Engineer: The target is a putative stabilisation protein from the Rhizobium/Agrobacterium group: MKLRYTTRALREIDEAISYIGNHSPQGADNVAVRIREALTFLREQPFAGSVTSRKNTRRFFLKPYPYTVYYRVGAGEIIIQRFRHTSRKS

The starting binder is a nanobody: QVQLQESGGGLVQAGGSLRLSCTTSGRISVFDYISWFRQAPGEEREFVGAIKWSSGSTDYADSVKGRFTISRDNAKNTFYLQMNSLKTEDTAVYYCAALLLDDRRDASDYNYWGQGTQVTVSS

The predicted pose of the binder on its target:
């Protein structure tokens, strides 16, 4: 499985890491490691995330951090669409 | 926002040395690698070398191993490519690139690219 990223997803990851890093440089590094672990896992287990109300969009919670990866499974690839702070209403 | 900017390219005689810089903006710790690629006219981008952000460990293409060295200066948010014993076949546009995950040698996996800097090695 090949990982692809939308421009928005890359920007949202950058914004999240920058925000965390302004408060805790070590926290930003820890979240960065967790993000890479989650992406590796999704590449191996593309259907592990929950289906969403949006067609062809799945979500994966970045536990223990309050972030959610939104993605789509395509032919031979996973497309990371969004990276957002987890909330009650998305 | 992550941005990469190369500088330091120019004209140099074979056997000479040149140091390229890649200045980064934004927090790049999310990336697994920062790398150098090069592209000669009519050719595909070729892997030159990479440095792993977390450990500082490096990986080099066989064609440059022993002649090129990648280093970083965290205080200046800058990565360097020191090129020694330059050959005419090193002539190319050199690119700095950032990789979020995996296959540090595959240009198609890289998420961010600089604009490139020309290196010309004359005989």
């Amino acid at each position: 499985m090949k990982l692809r990223y939308t421009t928005r997803a890359l920007r949202e990851i950058d914004e999240a890491i920058s925000y965390i890093g302004n408060h805790s440089p070590q926290g930003a590094d820890n979240v960065a490691v967790r993000i890479r672990e989650a992406l590796t896992f999704l590449r191996e287990q593309p259907f592990a995330g929950s289906v969403t109300s949006r067609k062809n969009t799945r979500r994966f919670f970045l536990k223990p951090y309050p972030y959610t990866v939104y993605y789509r499974v395509g032919a031979g690839e996973i497309i990371i669409q969004r990276f957002r702070h987890t909330s009650r209403k998305s | 926002q992550v941005q990469l900017q190369e500088s330091g390219g120019g004209l140099v005689q074979a056997g000479g040395s040149l140091r390229l810089s890649c200045t980064t903006s934004g927090r790049i710790s999310v990336f697994d690698y920062i790398s150098w690629f090069r592209q000669a006219p009519g050719e595909e981008r070729e892997f030159v070398g990479a440095i792993k952000w977390s450990s500082g460990s490096t990986d080099y293409a066989d064609s440059v191993k022993g002649r090129f060295t990648i280093s970083r200066d965290n205080a200046k948010n800058t990565f360097y490519l020191q090129m020694n014993s330059l050959k005419t076949e090193d002539t190319a546009v050199y690119y700095c690139a950032a990789l979020l995950l995996d296959d540090r040698r595959d240009a198609s996996d890289y998420n961010y690219w600089g604009q490139g800097t020309q290196v010309t090695v004359s005989s």

Where do they meet?

Analyst: Mainly on the target's helices, with some neighboring strand. The binder's CDR1 lies against target Ile17, Ala32 and Arg36, and its CDR3 covers target Leu3, Tyr5, Leu10 and Leu39, with salt bridges to Lys2 and Arg43. The binder's N-terminal backbone hydrogen-bonds to target Asp14. Numbering is sequential along each chain, without an antibody scheme. All structures and binding effects here are computed, and none is measured.

Engineer: The first step pairs D32W with Y112Q. How does that change affinity for the target?

Analyst: It is predicted to lower it sharply. Binder Asp32 in CDR1 only grazes target Arg36, as binder Tyr112 in CDR3 does target Leu10, yet the variant has no reliable binding pose. Such light contacts don't explain the loss, and neither mutation can be singled out.

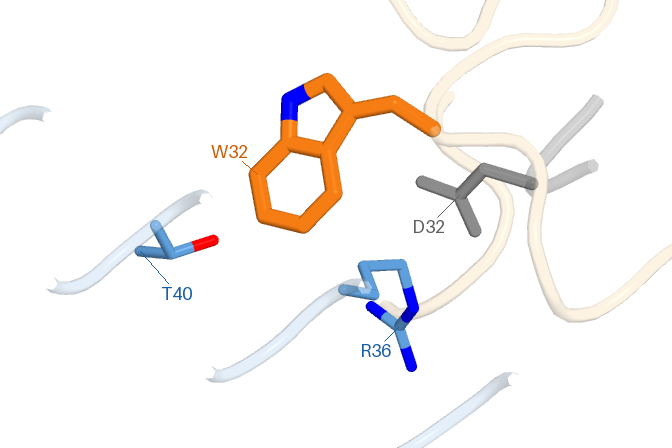
D32W beside target Arg36 and Thr40, with the old side chain gray, the new one orange and target residues blue. These views use one predicted model apiece and draw its polar contacts as dashes; the text counts only contacts that most of the models share.

Engineer: What's L100V likely to do to binding?

Analyst: Diminish it, by the prediction. Binder Leu100 in CDR3 rests against target Tyr5 and Leu39, and with valine the complex can't be modelled confidently. The shorter side chain may not reach that hydrophobic patch.

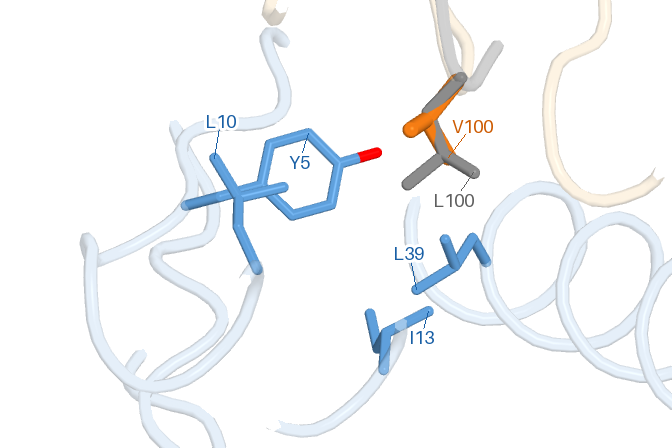
L100V with target Tyr5, Leu10, Ile13 and Leu39.

Engineer: Does a variant with R27Q and F31V gain or lose affinity compared with the running best?

Analyst: It loses a great deal of predicted affinity, so the starting design remains the running best. In CDR1, Arg27 lies on target Ile17 and Gly21, while Phe31 brushes target Arg36. The double mutant's placement is uncertain, and the two effects can't be separated.

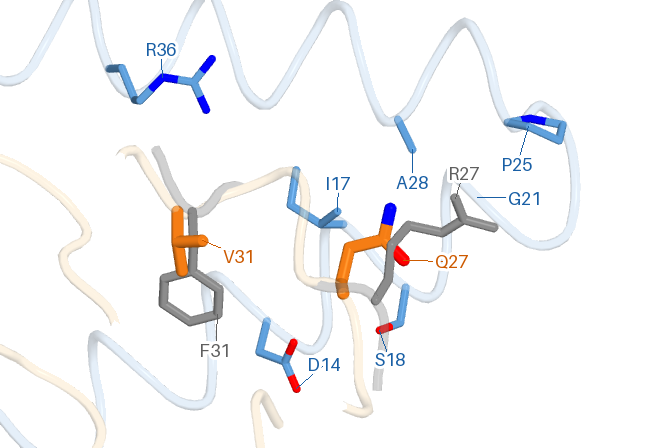
R27Q and F31V with target Asp14, Ile17, Gly21 and Arg36.

Engineer: How does F31Y alone change affinity?

Analyst: It raises predicted affinity greatly and becomes the running best. Where phenylalanine hardly met the target, Tyr31 presses against target Asp14 and hydrogen-bonds to it. Binder Tyr112 now does the same, and binder Val30 gains contact with target Ile13. A hydroxyl is a good donor for a carboxylate, and this one plausibly helps seat both loops.

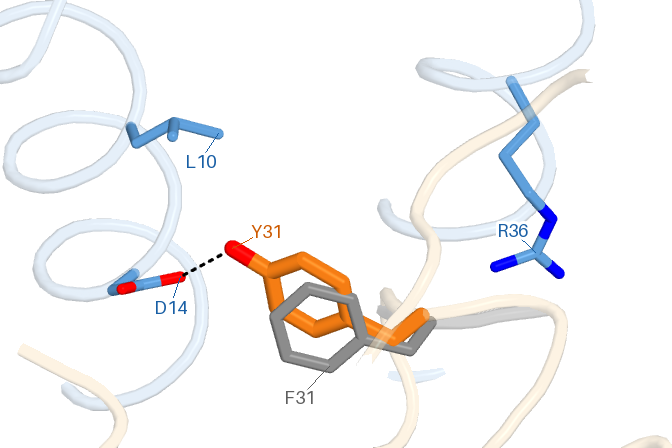
F31Y with target Leu10, Asp14 and Arg36.

Engineer: With Tyr31 carried forward, what's V30I likely to do?

Analyst: It is expected to weaken binding. Binder Val30 sits among target Ile13, Ile17 and Ala32, its backbone hydrogen-bonded to target Arg36. Isoleucine keeps all that and reaches target Ile35, but binder Arg27 loses a hydrogen bond to the target's Gly21 backbone, and binder Tyr112 no longer leans on Asp14. The extra bulk may nudge neighboring contacts out of place.

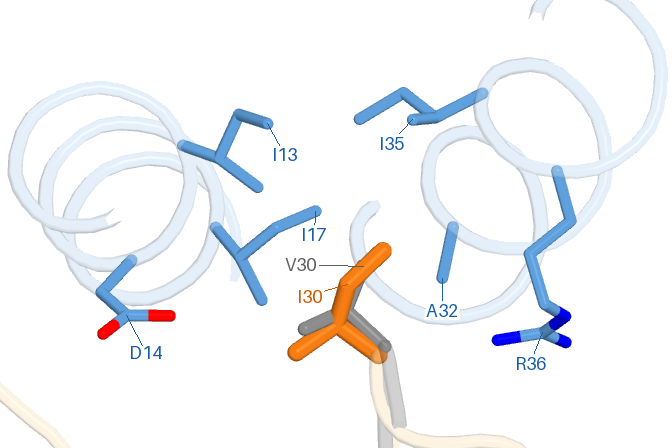
V30I among target Ile13, Ile17, Ala32 and Ile35.

Engineer: Does the L101V variant gain or lose affinity?

Analyst: Neither; predicted affinity is about the same, and the running best keeps leucine. This CDR3 residue stays against target Leu39 while trading target Leu3 for Arg36, so either side chain seems to cover enough surface.

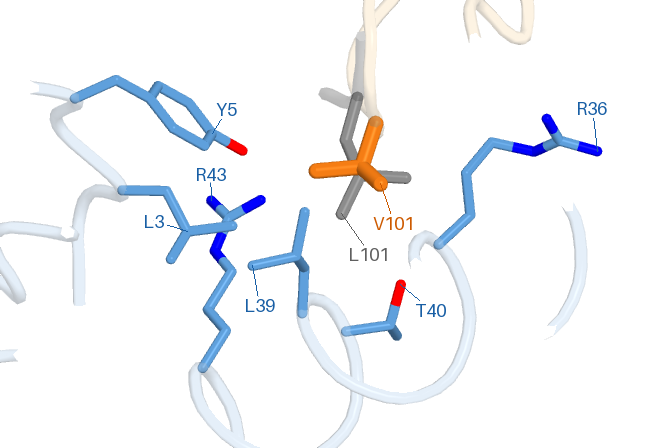
L101V with target Leu3, Arg36 and Leu39.

Engineer: How does Y31R change affinity?

Analyst: Computed affinity falls steeply. Arginine forms a salt bridge with target Asp14 in place of tyrosine's hydrogen bond and packing. Meanwhile binder Val30 loses target Ile17, and binder Tyr112 loses its packing against Asp14. Complementary charge apparently can't replace the fit of a ring tipped with a hydroxyl.

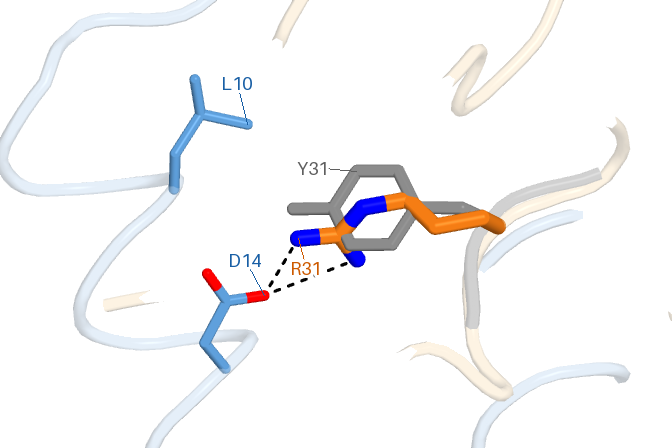
Y31R with target Leu10 and Asp14.

Engineer: What's N111W likely to do to binding?

Analyst: Diminish it severely, according to the prediction. Binder Asn111 in CDR3 sits against target Leu10, and with tryptophan no dependable pose emerges. There may be no room for so large a ring.

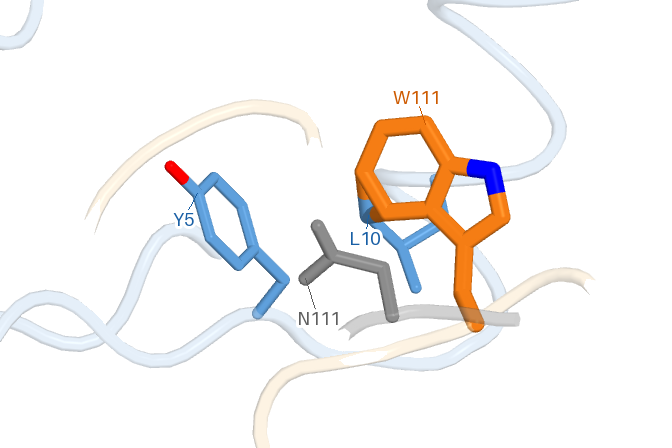
N111W with target Tyr5 and Leu10.

Engineer: Does V30F gain or lose affinity against the running best?

Analyst: It is predicted to lose heavily. Phenylalanine keeps valine's contacts and adds packing against target Ile35 and Arg36, and binder Arg27 gains a salt bridge to target Asp29. But Arg27 leaves target Gly21, and binder Val2 stops resting on target Asp14. The ring probably makes space for itself at the expense of the surrounding fit.

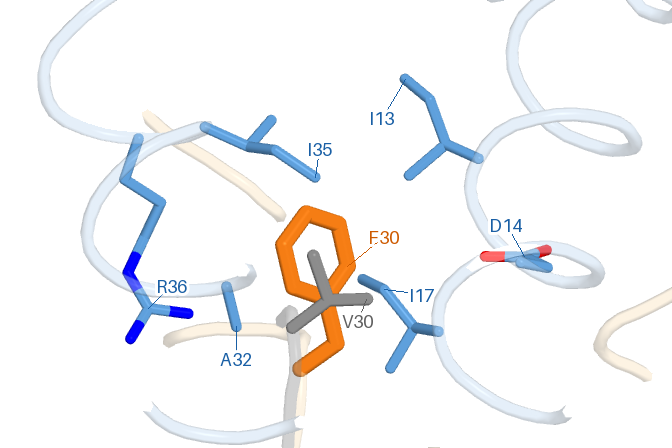
V30F among target Ile13, Ile17, Ala32, Ile35 and Arg36.

Engineer: How does L100K change affinity?

Analyst: It lowers predicted affinity greatly. Leucine's packing against target Tyr5 and Leu39 gives way to a complex with no trustworthy arrangement. Burying a charge on a nonpolar patch is costly, which is the likely reason.

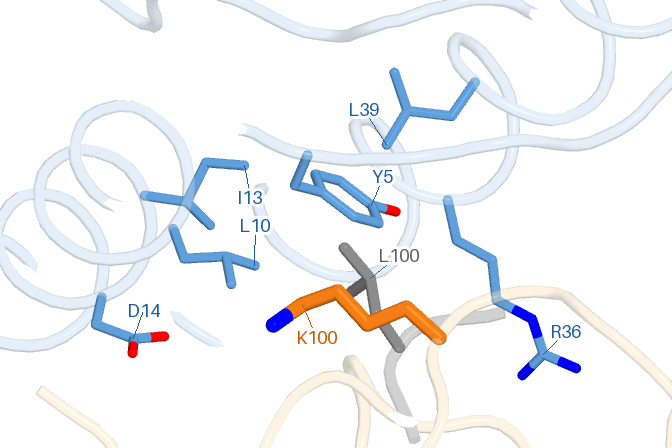
L100K with target Tyr5, Leu10, Ile13 and Leu39.

Engineer: What's Y112F likely to do?

Analyst: It is expected to weaken binding a great deal. Binder Tyr112 lies against target Asp14 and hydrogen-bonds to it, whereas phenylalanine, lacking the hydroxyl, settles on target Leu10. Binder Val2, Arg27 and Val30 lose contacts too, suggesting that this hydrogen bond helps position the wider interface.

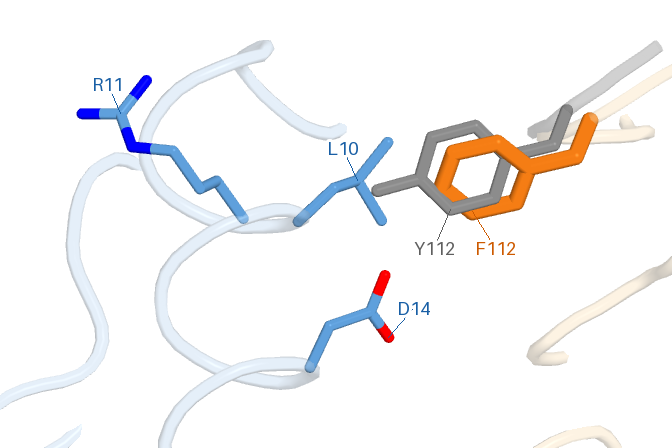
Y112F with target Leu10, Arg11 and Asp14.

Engineer: Does the variant with R27S and Y112L gain or lose affinity?

Analyst: It loses predicted affinity. Ser27 just skims target Ile17, giving up arginine's packing there and its hold on target Gly21. Leu112 drops target Asp14 and finds no lasting partner, and binder Ser29 loses its hydrogen bond to target Asp29. Either mutation could contribute.

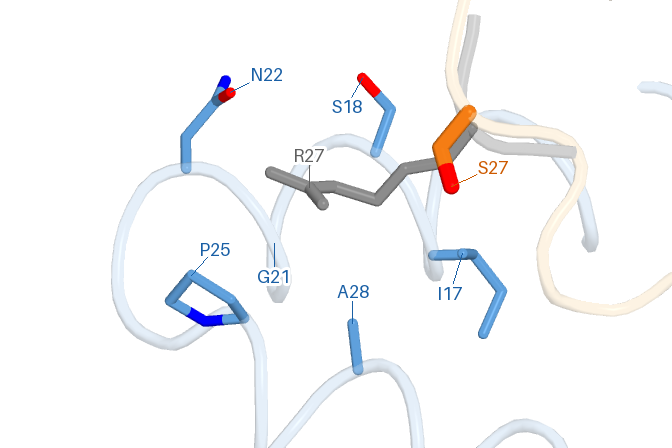
R27S with target Ile17, Ser18 and Gly21.

Engineer: How do D32F and D102G together change affinity?

Analyst: They are predicted to lower it. Binder Phe32 lies against target Arg36 as the aspartate did, while Gly102 in CDR3 gives up a salt bridge to target Arg43. Binder Arg27 picks up target Ala28. This step alone can't say which mutation is responsible.

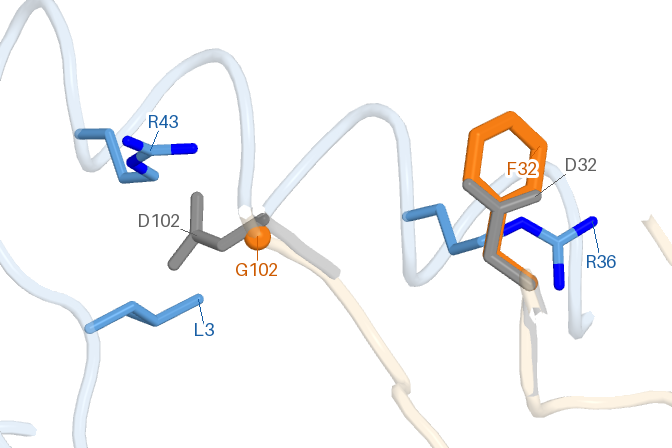
D32F and D102G with target Leu3, Arg36 and Arg43.

Engineer: What's L101A likely to do to binding?

Analyst: Reduce it, in the prediction. Alanine scarcely reaches target Leu3 and Leu39, which leucine covers. Binder Asp102 gains a hydrogen bond to the target's Leu3 backbone, but binder Arg27 loses its bond to target Gly21, and binder Tyr31 its packing against target Asp14. Since valine is tolerated, a lone methyl group seems too small.

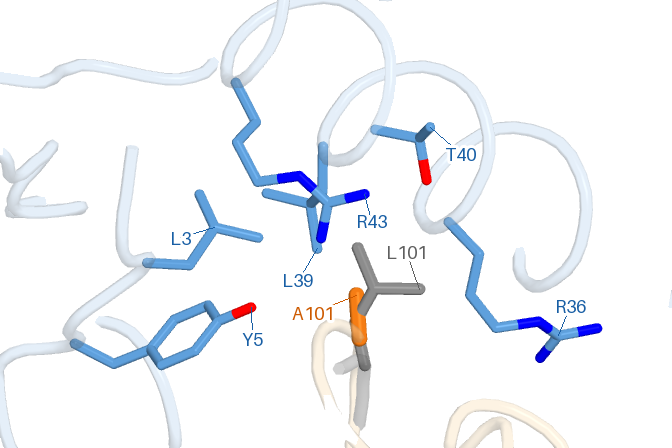
L101A with target Leu3, Tyr5 and Leu39.

Engineer: Does D102G on its own gain or lose affinity?

Analyst: It gains predicted affinity and joins F31Y in the running best. The salt bridge to target Arg43 goes, but binder Leu101 now reaches target Thr40. Exposed salt bridges often contribute little, and glycine may let the loop settle more comfortably. This also points to D32F as the liability in the earlier pair.

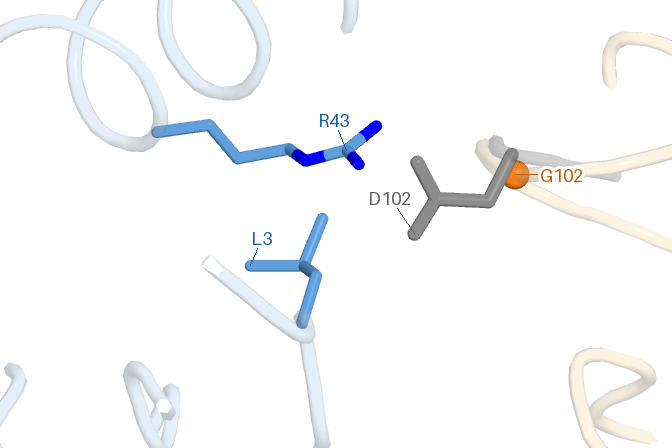
D102G with target Leu3 and Arg43.

Engineer: How does adding R27G and L101V change affinity?

Analyst: It raises computed affinity, and both are carried forward. Gly27 only brushes the target helix, giving up arginine's hold on Ile17 and Gly21. Val101 keeps target Leu3 and Leu39 and swaps Thr40 for Arg36. Binder Asp32 gains a salt bridge to that arginine, while binder Ser29 loses its bond to target Asp29. L101V was neutral earlier, but in a different background, so the credit stays with the pair.

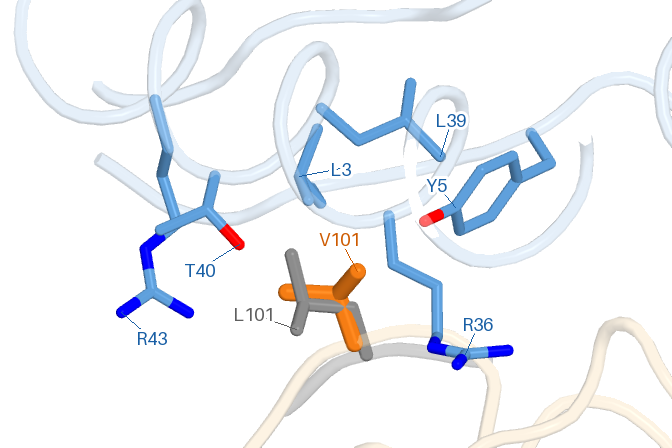
L101V with target Leu3, Arg36, Leu39 and Thr40.

Engineer: What's D32E likely to do?

Analyst: Little or nothing to predicted binding, so aspartate stays. Glutamate still lies against target Arg36 but lacks the salt bridge, which suggests that bridge isn't essential.

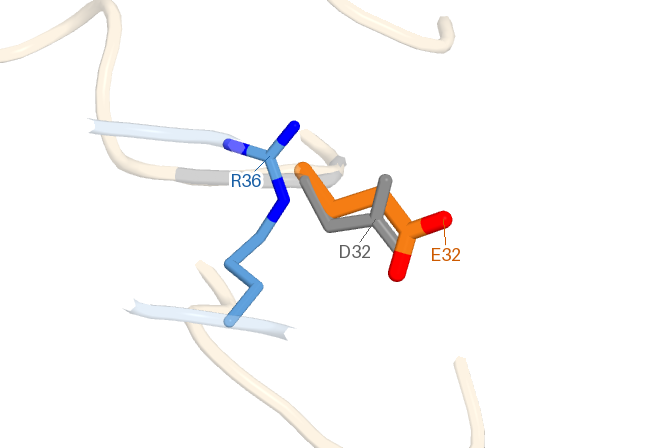
D32E beside target Arg36.

Engineer: Does V30F gain or lose affinity on this running best?

Analyst: It again shows a large predicted loss. Compared with valine, the ring trades packing against target Ile35 for Arg36. Binder Val101 gains target Thr40, and binder Asp109 forms a salt bridge with target Arg43, but binder Val2 and Tyr31 both lose their hydrogen bonds to target Asp14. Bulk here seems to lever the binder away from that aspartate.

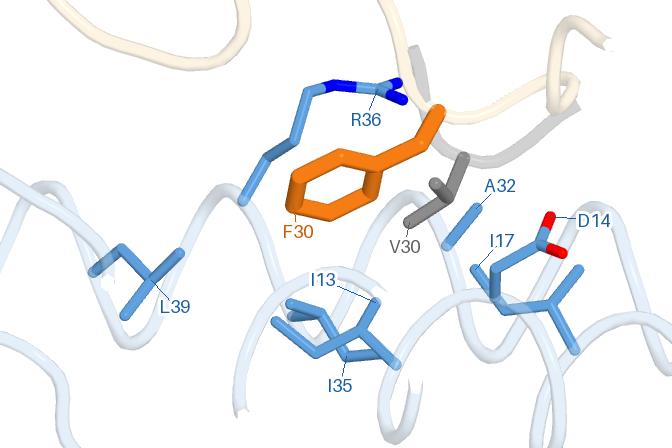
V30F with target Ile13, Asp14, Ile17, Ala32 and Arg36.

Engineer: How does G102N change affinity?

Analyst: It is predicted to lower it, so glycine stays. Where glycine only grazes target Arg43, asparagine lies against target Leu3 and hydrogen-bonds to its backbone. Binder Val101 adds a backbone hydrogen bond to target Tyr5, and binder Asp106 and Asp109 engage target Lys2. These gains don't explain the loss, though the loop may prefer a shape that glycine adopts more easily.

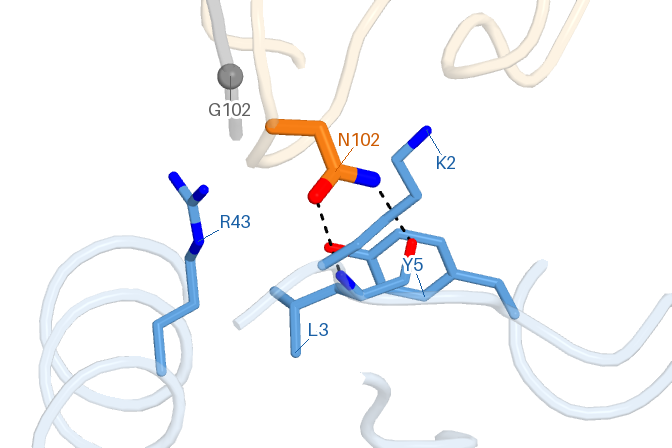
G102N with target Lys2, Leu3, Tyr5 and Arg43.

Engineer: Which design is best overall?

Analyst: The one carrying R27G, F31Y, L101V and D102G. Its interface is confidently modelled, and it is predicted to bind far better than the start: QVQLQESGGGLVQAGGSLRLSCTTSGGISVYDYISWFRQAPGEEREFVGAIKWSSGSTDYADSVKGRFTISRDNAKNTFYLQMNSLKTEDTAVYYCAALLVGDRRDASDYNYWGQGTQVTVSS

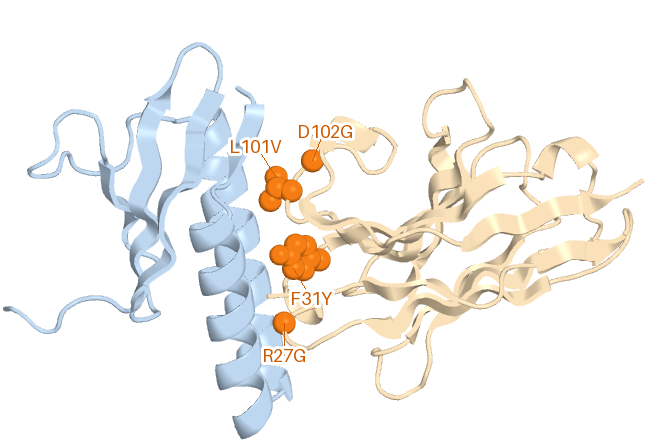
The whole final complex, with the target pale blue, the binder pale orange and side chains that differ from the start as orange spheres.

Engineer: So what does this target want from a binder?

Analyst: The predictions favor surrounding target Asp14 with hydrogen-bond donors: tyrosines at binder positions 31 and 112, along with the backbone of Val2. Phenylalanine is much poorer at either tyrosine position, as is arginine at 31.

They also favor hydrophobic side chains of closely matched size. Binder position 30 suits valine, against target Ile13, Ile17, Ala32 and Ile35. Position 100 suits leucine, against target Tyr5 and Leu39, and position 101 takes valine or leucine, against target Leu3 and Leu39. Elsewhere in the binder, they support asparagine at 111, either acidic residue at 32 beside target Arg36, and glycine at 102. Glycine at 27 is supported only together with Val101.

The things to avoid are extra bulk at 30, tryptophan at 111, a shorter or positively charged side chain at 100, alanine at 101 and probably an aromatic ring at 32. Added contacts and salt bridges don't reliably improve predicted binding, especially when they disturb the fit around target Asp14.